# Reshaping a minibinder for a PTS IIA subunit

The surface this binder covers is a largely nonpolar stretch of helix, with neighbouring loop and strand residues and a few polar groups. It belongs to a mannose/fructose/sorbose family PTS system IIA subunit from Pelosinus.

Target sequence: MVGVVIVAHGSFASALLTTAEQIAGKQEQVVSLDFTMGENTADLQLRIREAVRGVDTGQGTIIIVDLLGGSPYQAAAIVAMQQPGIEMVAGVNMPMLLEILPARNDKLMNVTSAALNGGHDGIRNFDIMK

Starting binder, 76 residues: STRREQAREAVQRALEAVRELRAARAAEGKPNSYILDGIEELLERLFNGMEQIEDPEVIEGAYEFGEELAEIIARQ

Structure prediction before any mutation:
């Protein structure tokens, strides 16, 4: 199954994973990394490499980050460029995470597409007149 | 040169390297890369917005990111 690494500012990554597991049950090959102010880029890259290794089953890894261009994104991008079998998505939300968890027995690129679709499809304007 | 100028130059070199890598992959018939799409977009934002970045730590981060990416791509 595709491994999942969630990397985000503050406690957002751990809060997302904790909440997703309350809804969908305990998940294997998923880890959250909380980026706190003061952690340097090299240390975060090392944590990401270790997390990728820890969730890898030979089927690839999706790294999900909170913000395009933030420290989690930059560190993850460096790791992804150094080794094969990694895809990245930025702008995580709960619908994105809940869409990919049951889809992880698919190919890495299909899981990545599910993340993008789930994240976008989960943002809805309420139409009270319909 | 200033650290801001050094960061702009590092980001520019990385952006050129990413564009060349994408062109080479396309010429080889390889599929599009979401990672390279995101990296290119970030590098463009950093390059075009460098004068507006006030935080020295963000400038330093951009420099390091550009330098590391260019080095990784050069090895490939």
């Amino acid at each position: 199954m595709v491994g999942v690494v969630i990397v985000a500012h503050g406690s957002f990554a751990s809060a997302l994973l904790t909440t997703a597991e309350q809804i969908a049950g305990k998940q294997e090959q998923v880890v959250s990394l909380d980026f706190t102010m003061g952690e340097n880029t090299a240390d975060l890259q090392l944590r990401i490499r270790e997390a990728v290794r820890g969730v890898d089953t030979g089927q690839g890894t999706i790294i999900i980050v909170d913000l395009l261009g933030g420290s989690p994104y930059q560190a993850a991008a460096i790791v992804a460029m150094q080794q094969p079998g990694i895809e990245m998505v930025a702008g995580v939300n709960m619908p994105m995470l809940l869409e990919i968890l049951p889809a992880r027995n698919d190919k890495l690129m299909n899981v990545t597409s599910a993340a993008l679709n789930g994240g976008h499809d989960g943002i809805r304007n309420f139409d009270i007149m319909k | 040169s200033t650290r801001r100028e050094q960061a702009r130059e590092a980001v520019q070199r990385a952006l050129e390297a990413v564009r060349e890598l994408r062109a080479a992959r396309a010429a080889e018939g390889k599929p599009n890369s979401y990672i390279l799409d995101g990296i290119e977009e970030l590098l463009e934002r950093l390059f075009n917005g460098m004068e507006q970045i006030e935080d020295p730590e963000v400038i330093e981060g951009a420099y390091e990111f550009g330098e590391e990416l260019a080095e990784i791509i050069a090895r490939q």

The binder's second and third helices lie across the target helix bearing Y73, Q74, A77, I78 and M81. All structures and outcomes here are computed, and none has been checked by experiment. Each mutant is made from the running best and compared with it.

## L to D at position 21

Binder L21, in the first helix, only grazes target M81. What does an acid do here?

Result: Predicted affinity is essentially unchanged, and the starting design stays. D21 has no lasting target contact, while binder I35 picks up M81. The position appears peripheral.

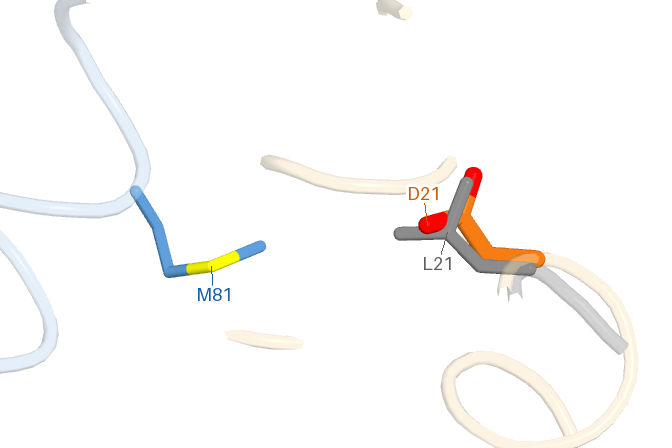
L to D at binder position 21 near target M81, with the old side chain gray, the new one orange and the target blue. In every panel, a dashed line is a polar contact in that particular model; the text counts only contacts that most of the models share.

## L to F at position 42

Binder L42, in the second helix, rests against target G69 and Y73. How does an aromatic ring fare?

Result: The change is predicted to strengthen binding, and this mutant becomes the running best. F42 keeps those neighbours and adds target L68 and Q74, while binder I35 gains M81. The ring probably covers this patch more fully.

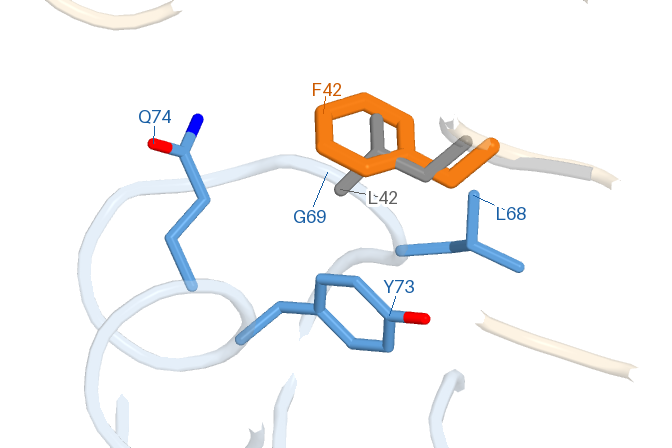
L to F at binder position 42, with target L68, G69, Y73 and Q74.

## Y to E at position 34, F to L at 65, I to L at 72

Binder Y34 meets target M109 and T112, F65 meets Q74, A77 and I78, and I72 meets I78, M81 and Q82. What follows from replacing all three?

Result: The mutant ranks far lower and is dropped. It cannot be placed reliably on the target. Losing two rings may cost nonpolar packing, but this mutant cannot separate the changes.

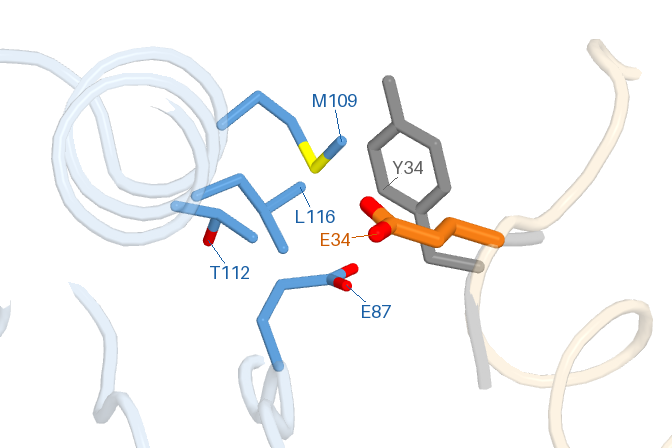
Y to E at binder position 34, overlaid on the earlier pose, with target M109, T112 and L116.

## F to Y at position 65

Binder F65, in the third helix, lies over target Q74, A77 and I78. What difference does a hydroxyl make?

Result: Predicted affinity decreases sharply, so F65 stays. Y65 loses A77, binder F42 loses target L68, and binder L69 loses target M81. The hydroxyl may fit poorly in a snug, nonpolar site.

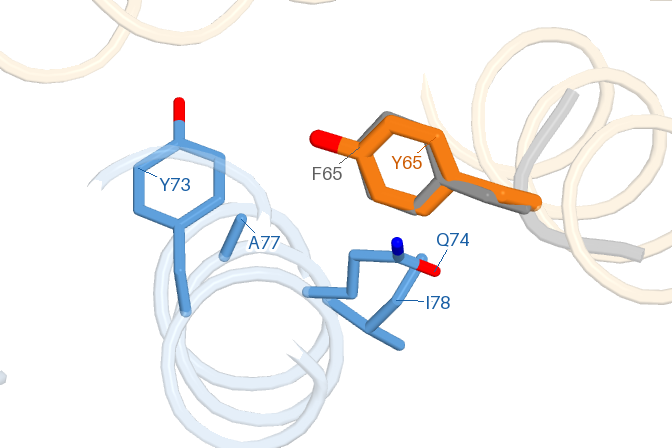
F to Y at binder position 65, with target Y73, Q74, A77 and I78.

## Y to I at position 34, I to W at 35, R to T at 75

Binder Y34 contacts target M109 and T112, I35 contacts M81 and E87, and R75 brushes Q82. How does this combination compare?

Result: It is a poorer predicted binder and is set aside. I34 shifts to target L116, W35 adds A80 and M88, and T75 makes no consistent contact. Binder I39 gains target Y73, but it and L36 lose M81. The bulky tryptophan may displace its neighbours, though no change is isolated.

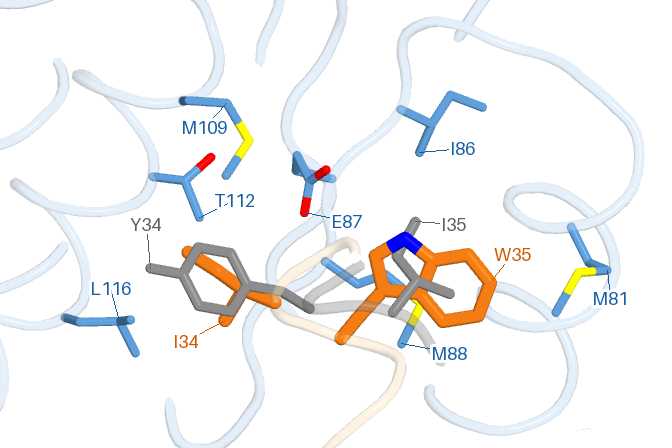
Y to I at binder position 34 and I to W at 35, with target M81, E87, M88, M109 and L116.

## F to Y at position 42

Binder F42 touches target L68, G69, Y73 and Q74. What does a hydroxyl do on this ring?

Result: The change is predicted to weaken binding, and F42 remains. Y42 hydrogen-bonds to target Q74 and the G69 backbone, while binder I35 trades its packing against M81 and E87 for other contacts. The new bonds may not repay the cost of stripping water from the hydroxyl.

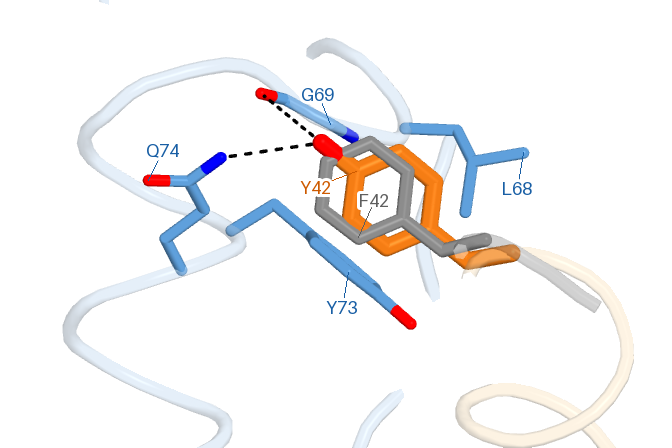
F to Y at binder position 42, with target L68, G69, Y73 and Q74.

## G to W at position 38

The backbone of binder G38 hydrogen-bonds to target Y73. What happens when it gains a large side chain?

Result: This is a much poorer predicted binder, with no dependable placement, so G38 stays. Glycine probably allows a close approach that tryptophan blocks.

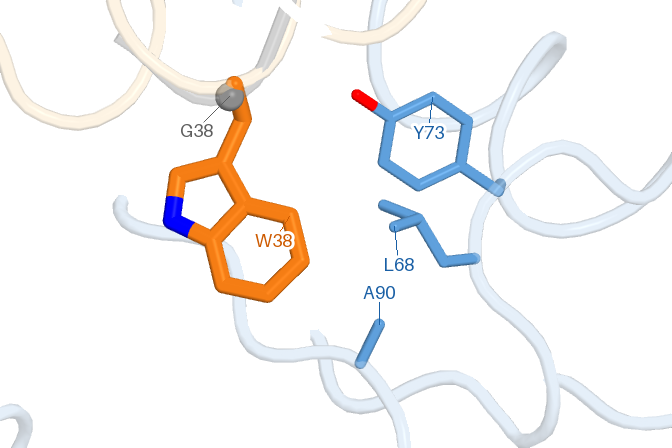
G to W at binder position 38, with target L68, Y73 and A90.

## E to L at position 68

Binder E68 hydrogen-bonds to target Q45 and leans on I78. How does a nonpolar replacement do?

Result: Predicted affinity decreases greatly, and E68 is kept. The modelled complex is too uncertain to read. Leucine cannot make the bond to Q45, which may help position the third helix.

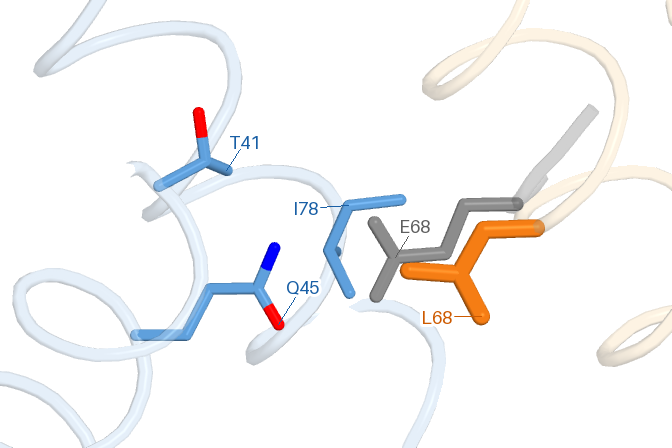
E to L at binder position 68, with target T41, Q45 and I78.

## F to L at position 65

Binder F65 covers target Q74, A77 and I78. What does leucine do when it is the only change?

Result: The mutant ranks far lower and is discarded, with no trustworthy binding arrangement. Leucine probably underfills the site. This change alone could account for the earlier triple mutant that contained it.

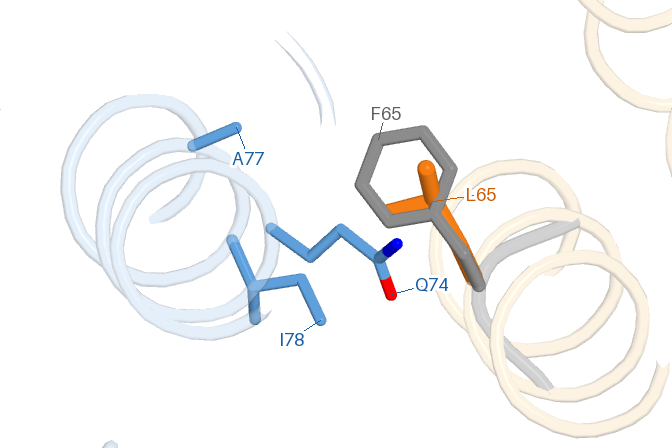
F to L at binder position 65, with target Q74, A77 and I78.

## I to R at position 35

Binder I35 sits against target M81 and strand residue E87. What does a positive charge bring?

Result: Predicted affinity decreases, so I35 stays. R35 hydrogen-bonds to the target I86 backbone and, through its own backbone, to E87, but the packing is gone. Nonpolar contact seems worth more here than these bonds.

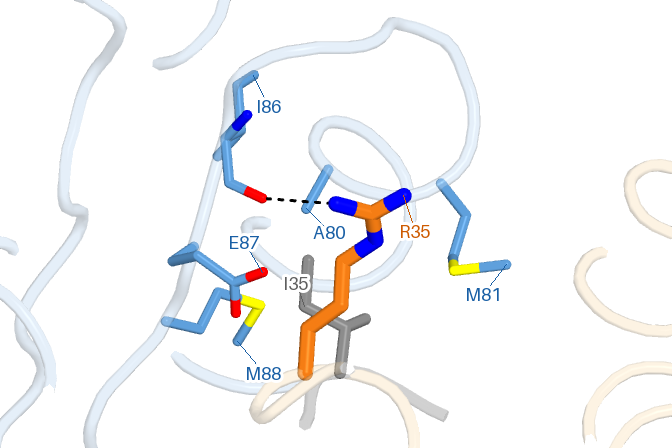
I to R at binder position 35, with target M81, I86 and E87.

## I to V at position 35

How does a smaller branched residue compare with binder I35, which touches target M81 and E87?

Result: The mutant ranks about level, leaving the running best as it is. V35 meets target A80, E87 and M88. Binder Y34 gains a hydrogen bond to target S113, while F42 loses target L68. Valine apparently preserves enough nonpolar packing.

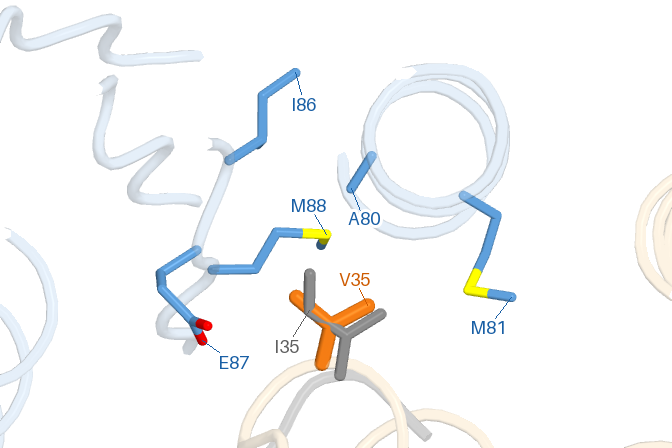
I to V at binder position 35, with target A80, M81, E87 and M88.

## F to P at position 65

What does proline do in place of binder F65, the ring against target Q74, A77 and I78?

Result: It is predicted to weaken binding severely and is not kept. No reliable complex emerges. Proline removes the aromatic face and, lacking a backbone NH, probably disrupts the helix too.

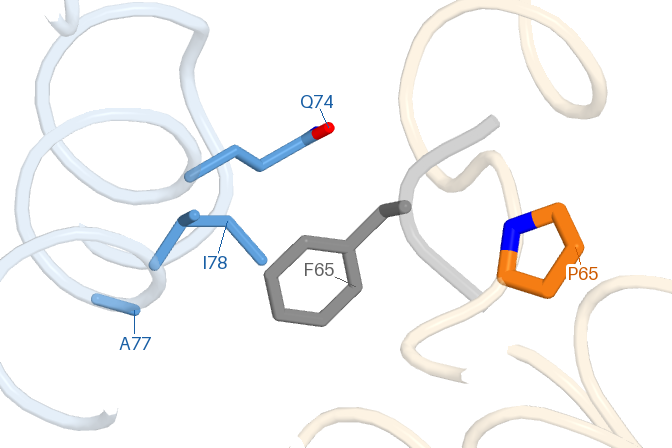
F to P at binder position 65, overlaid on the earlier pose, with target Q74, A77 and I78.

## F to W at position 42, L to W at 69, I to F at 72

Binder F42 contacts target L68, G69, Y73 and Q74. Binder L69 touches target M81, and I72 touches I78, M81 and Q82. What comes of enlarging all three?

Result: The mutant ranks far lower and is left behind, its position on the target uncertain. The combined bulk may overcrowd the interface, but no single change can be blamed.

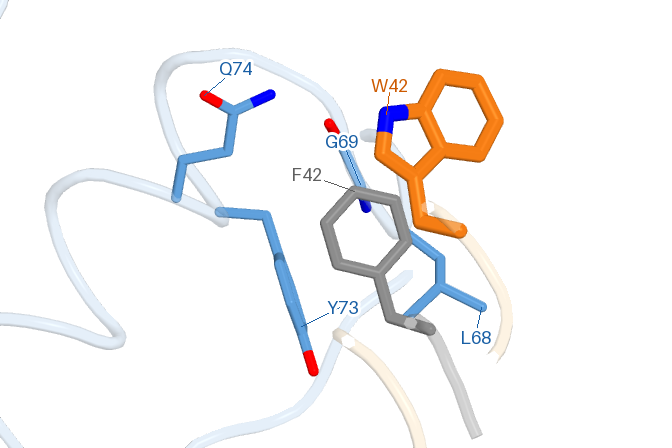
F to W at binder position 42, with target L68, G69, Y73 and Q74.

## F to W at position 65

Binder F65 presses against target Q74, A77 and I78. How does a larger ring system suit this site?

Result: The mutant is a poorer predicted binder, so F65 remains. W65 adds target Y73 and a hydrogen bond to the Q74 backbone, but binder F42 loses Q74 and binder L69 loses M81. Tryptophan costs less than the other replacements here, perhaps because it keeps an aromatic face on A77, yet it seems to crowd its neighbours.

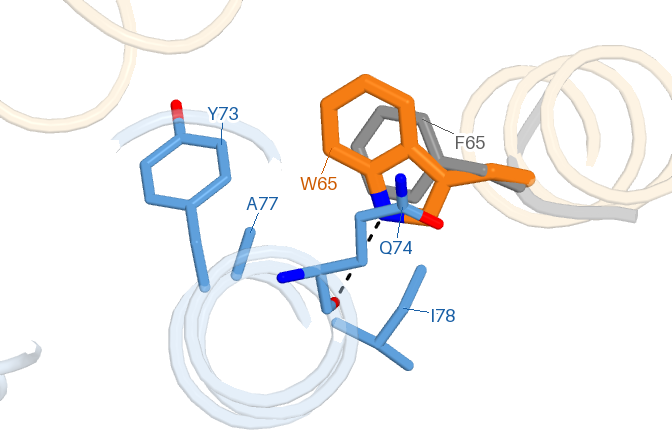
F to W at binder position 65, with target Y73, Q74, A77 and I78.

## E to G at position 68

Binder E68 bonds to target Q45 and touches I78. What if its side chain is removed?

Result: Predicted affinity decreases steeply, and E68 stays. The model settles on no clear complex. Like leucine, glycine forfeits the Q45 bond, and it may also loosen the helix.

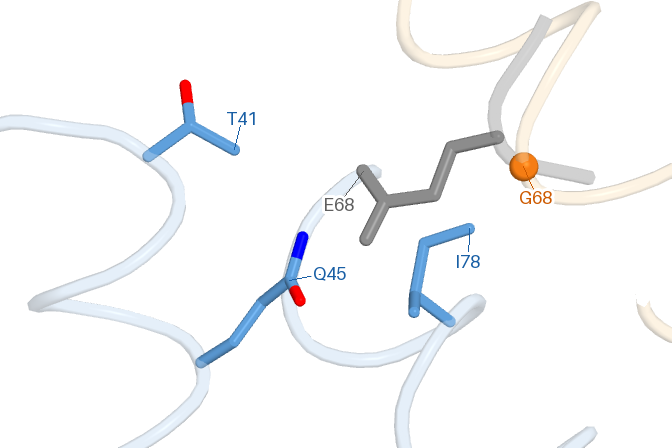
E to G at binder position 68, with target T41, Q45 and I78.

## L to R at position 46

Binder L46, in the second helix, has no persistent target contact. What does arginine do here?

Result: The mutant ranks higher and becomes the running best. R46 only skims target G69 and Q74, while binder I35 loses target M81 and F42 loses target L68. These contacts do not explain the gain, though a polar residue may suit the interface edge.

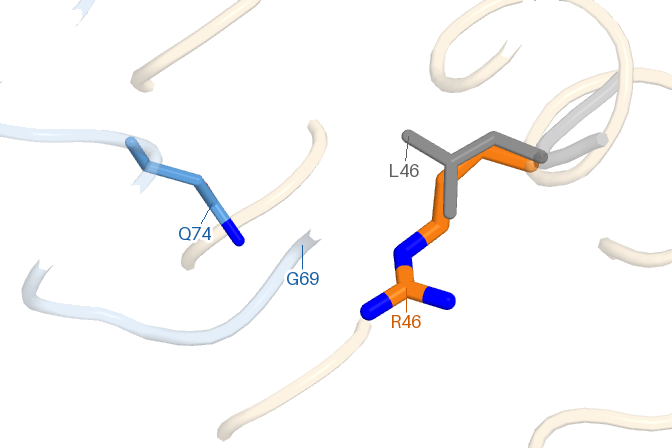
L to R at binder position 46, with target G69 and Q74.

## F to M at position 42, G to S at 61, G to A at 66

Binder F42 now meets target G69, Y73 and Q74. Binder G61 grazes Q74, and G66 makes no regular contact. What do these three changes do together?

Result: Predicted affinity increases, and all three are carried forward. M42 lies against target L68, G69 and Y73, S61 hydrogen-bonds to Q74, and A66 stays off the target. Binder R46 now bonds to the target G69 backbone, and I35 regains M81 as binder I73 loses it. Flexible methionine may fit well, and replacing glycines may steady the third helix, but the credit cannot be divided.

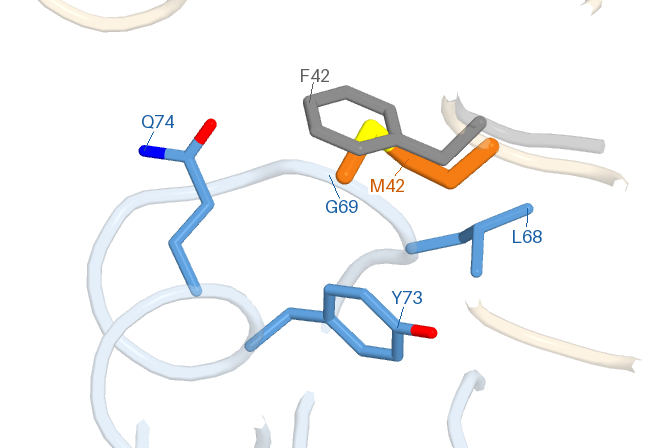
F to M at binder position 42, with target L68, G69, Y73 and Q74.

## The final design

The best design overall carries M42, R46, S61 and A66. It is a far better predicted binder than the start, with a confidently modelled interface.

Final sequence: STRREQAREAVQRALEAVRELRAARAAEGKPNSYILDGIEEMLERRFNGMEQIEDPEVIESAYEFAEELAEIIARQ

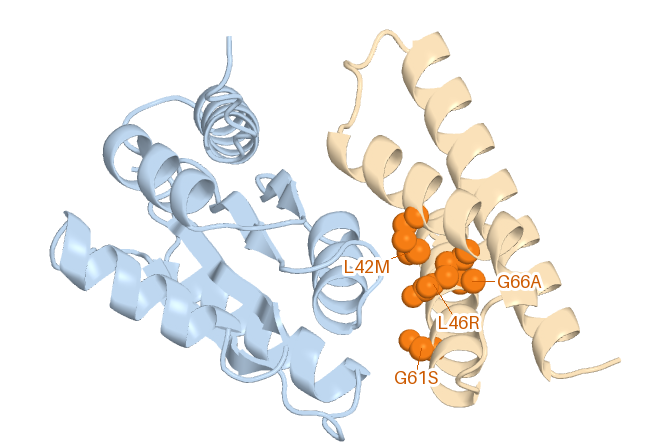
The final complex, with the target pale blue, the binder pale orange and side chains that differ from the start as orange spheres.

## What this target wants

The predictions favor a closely fitted nonpolar core over target A77, I78 and M81, supplied by binder I35, L36, I39, F65, L69 and I72. Position 65 prefers phenylalanine to every alternative tried. Position 35 suits isoleucine or valine, and position 42 suits phenylalanine or, alongside S61 and A66, methionine.

They also favor glycine at binder position 38, close to target Y73, and glutamate at 68, bonded to target Q45. At the edge, the best model has binder R46 bonding to the target G69 backbone and S61 to Q74.

The predictions argue against hydroxyl-bearing rings at binder positions 42 and 65, bulk at 38, proline at 65, and enlarging several core residues at once. Trading nonpolar packing for hydrogen bonds, as arginine does at 35, also lowers predicted affinity.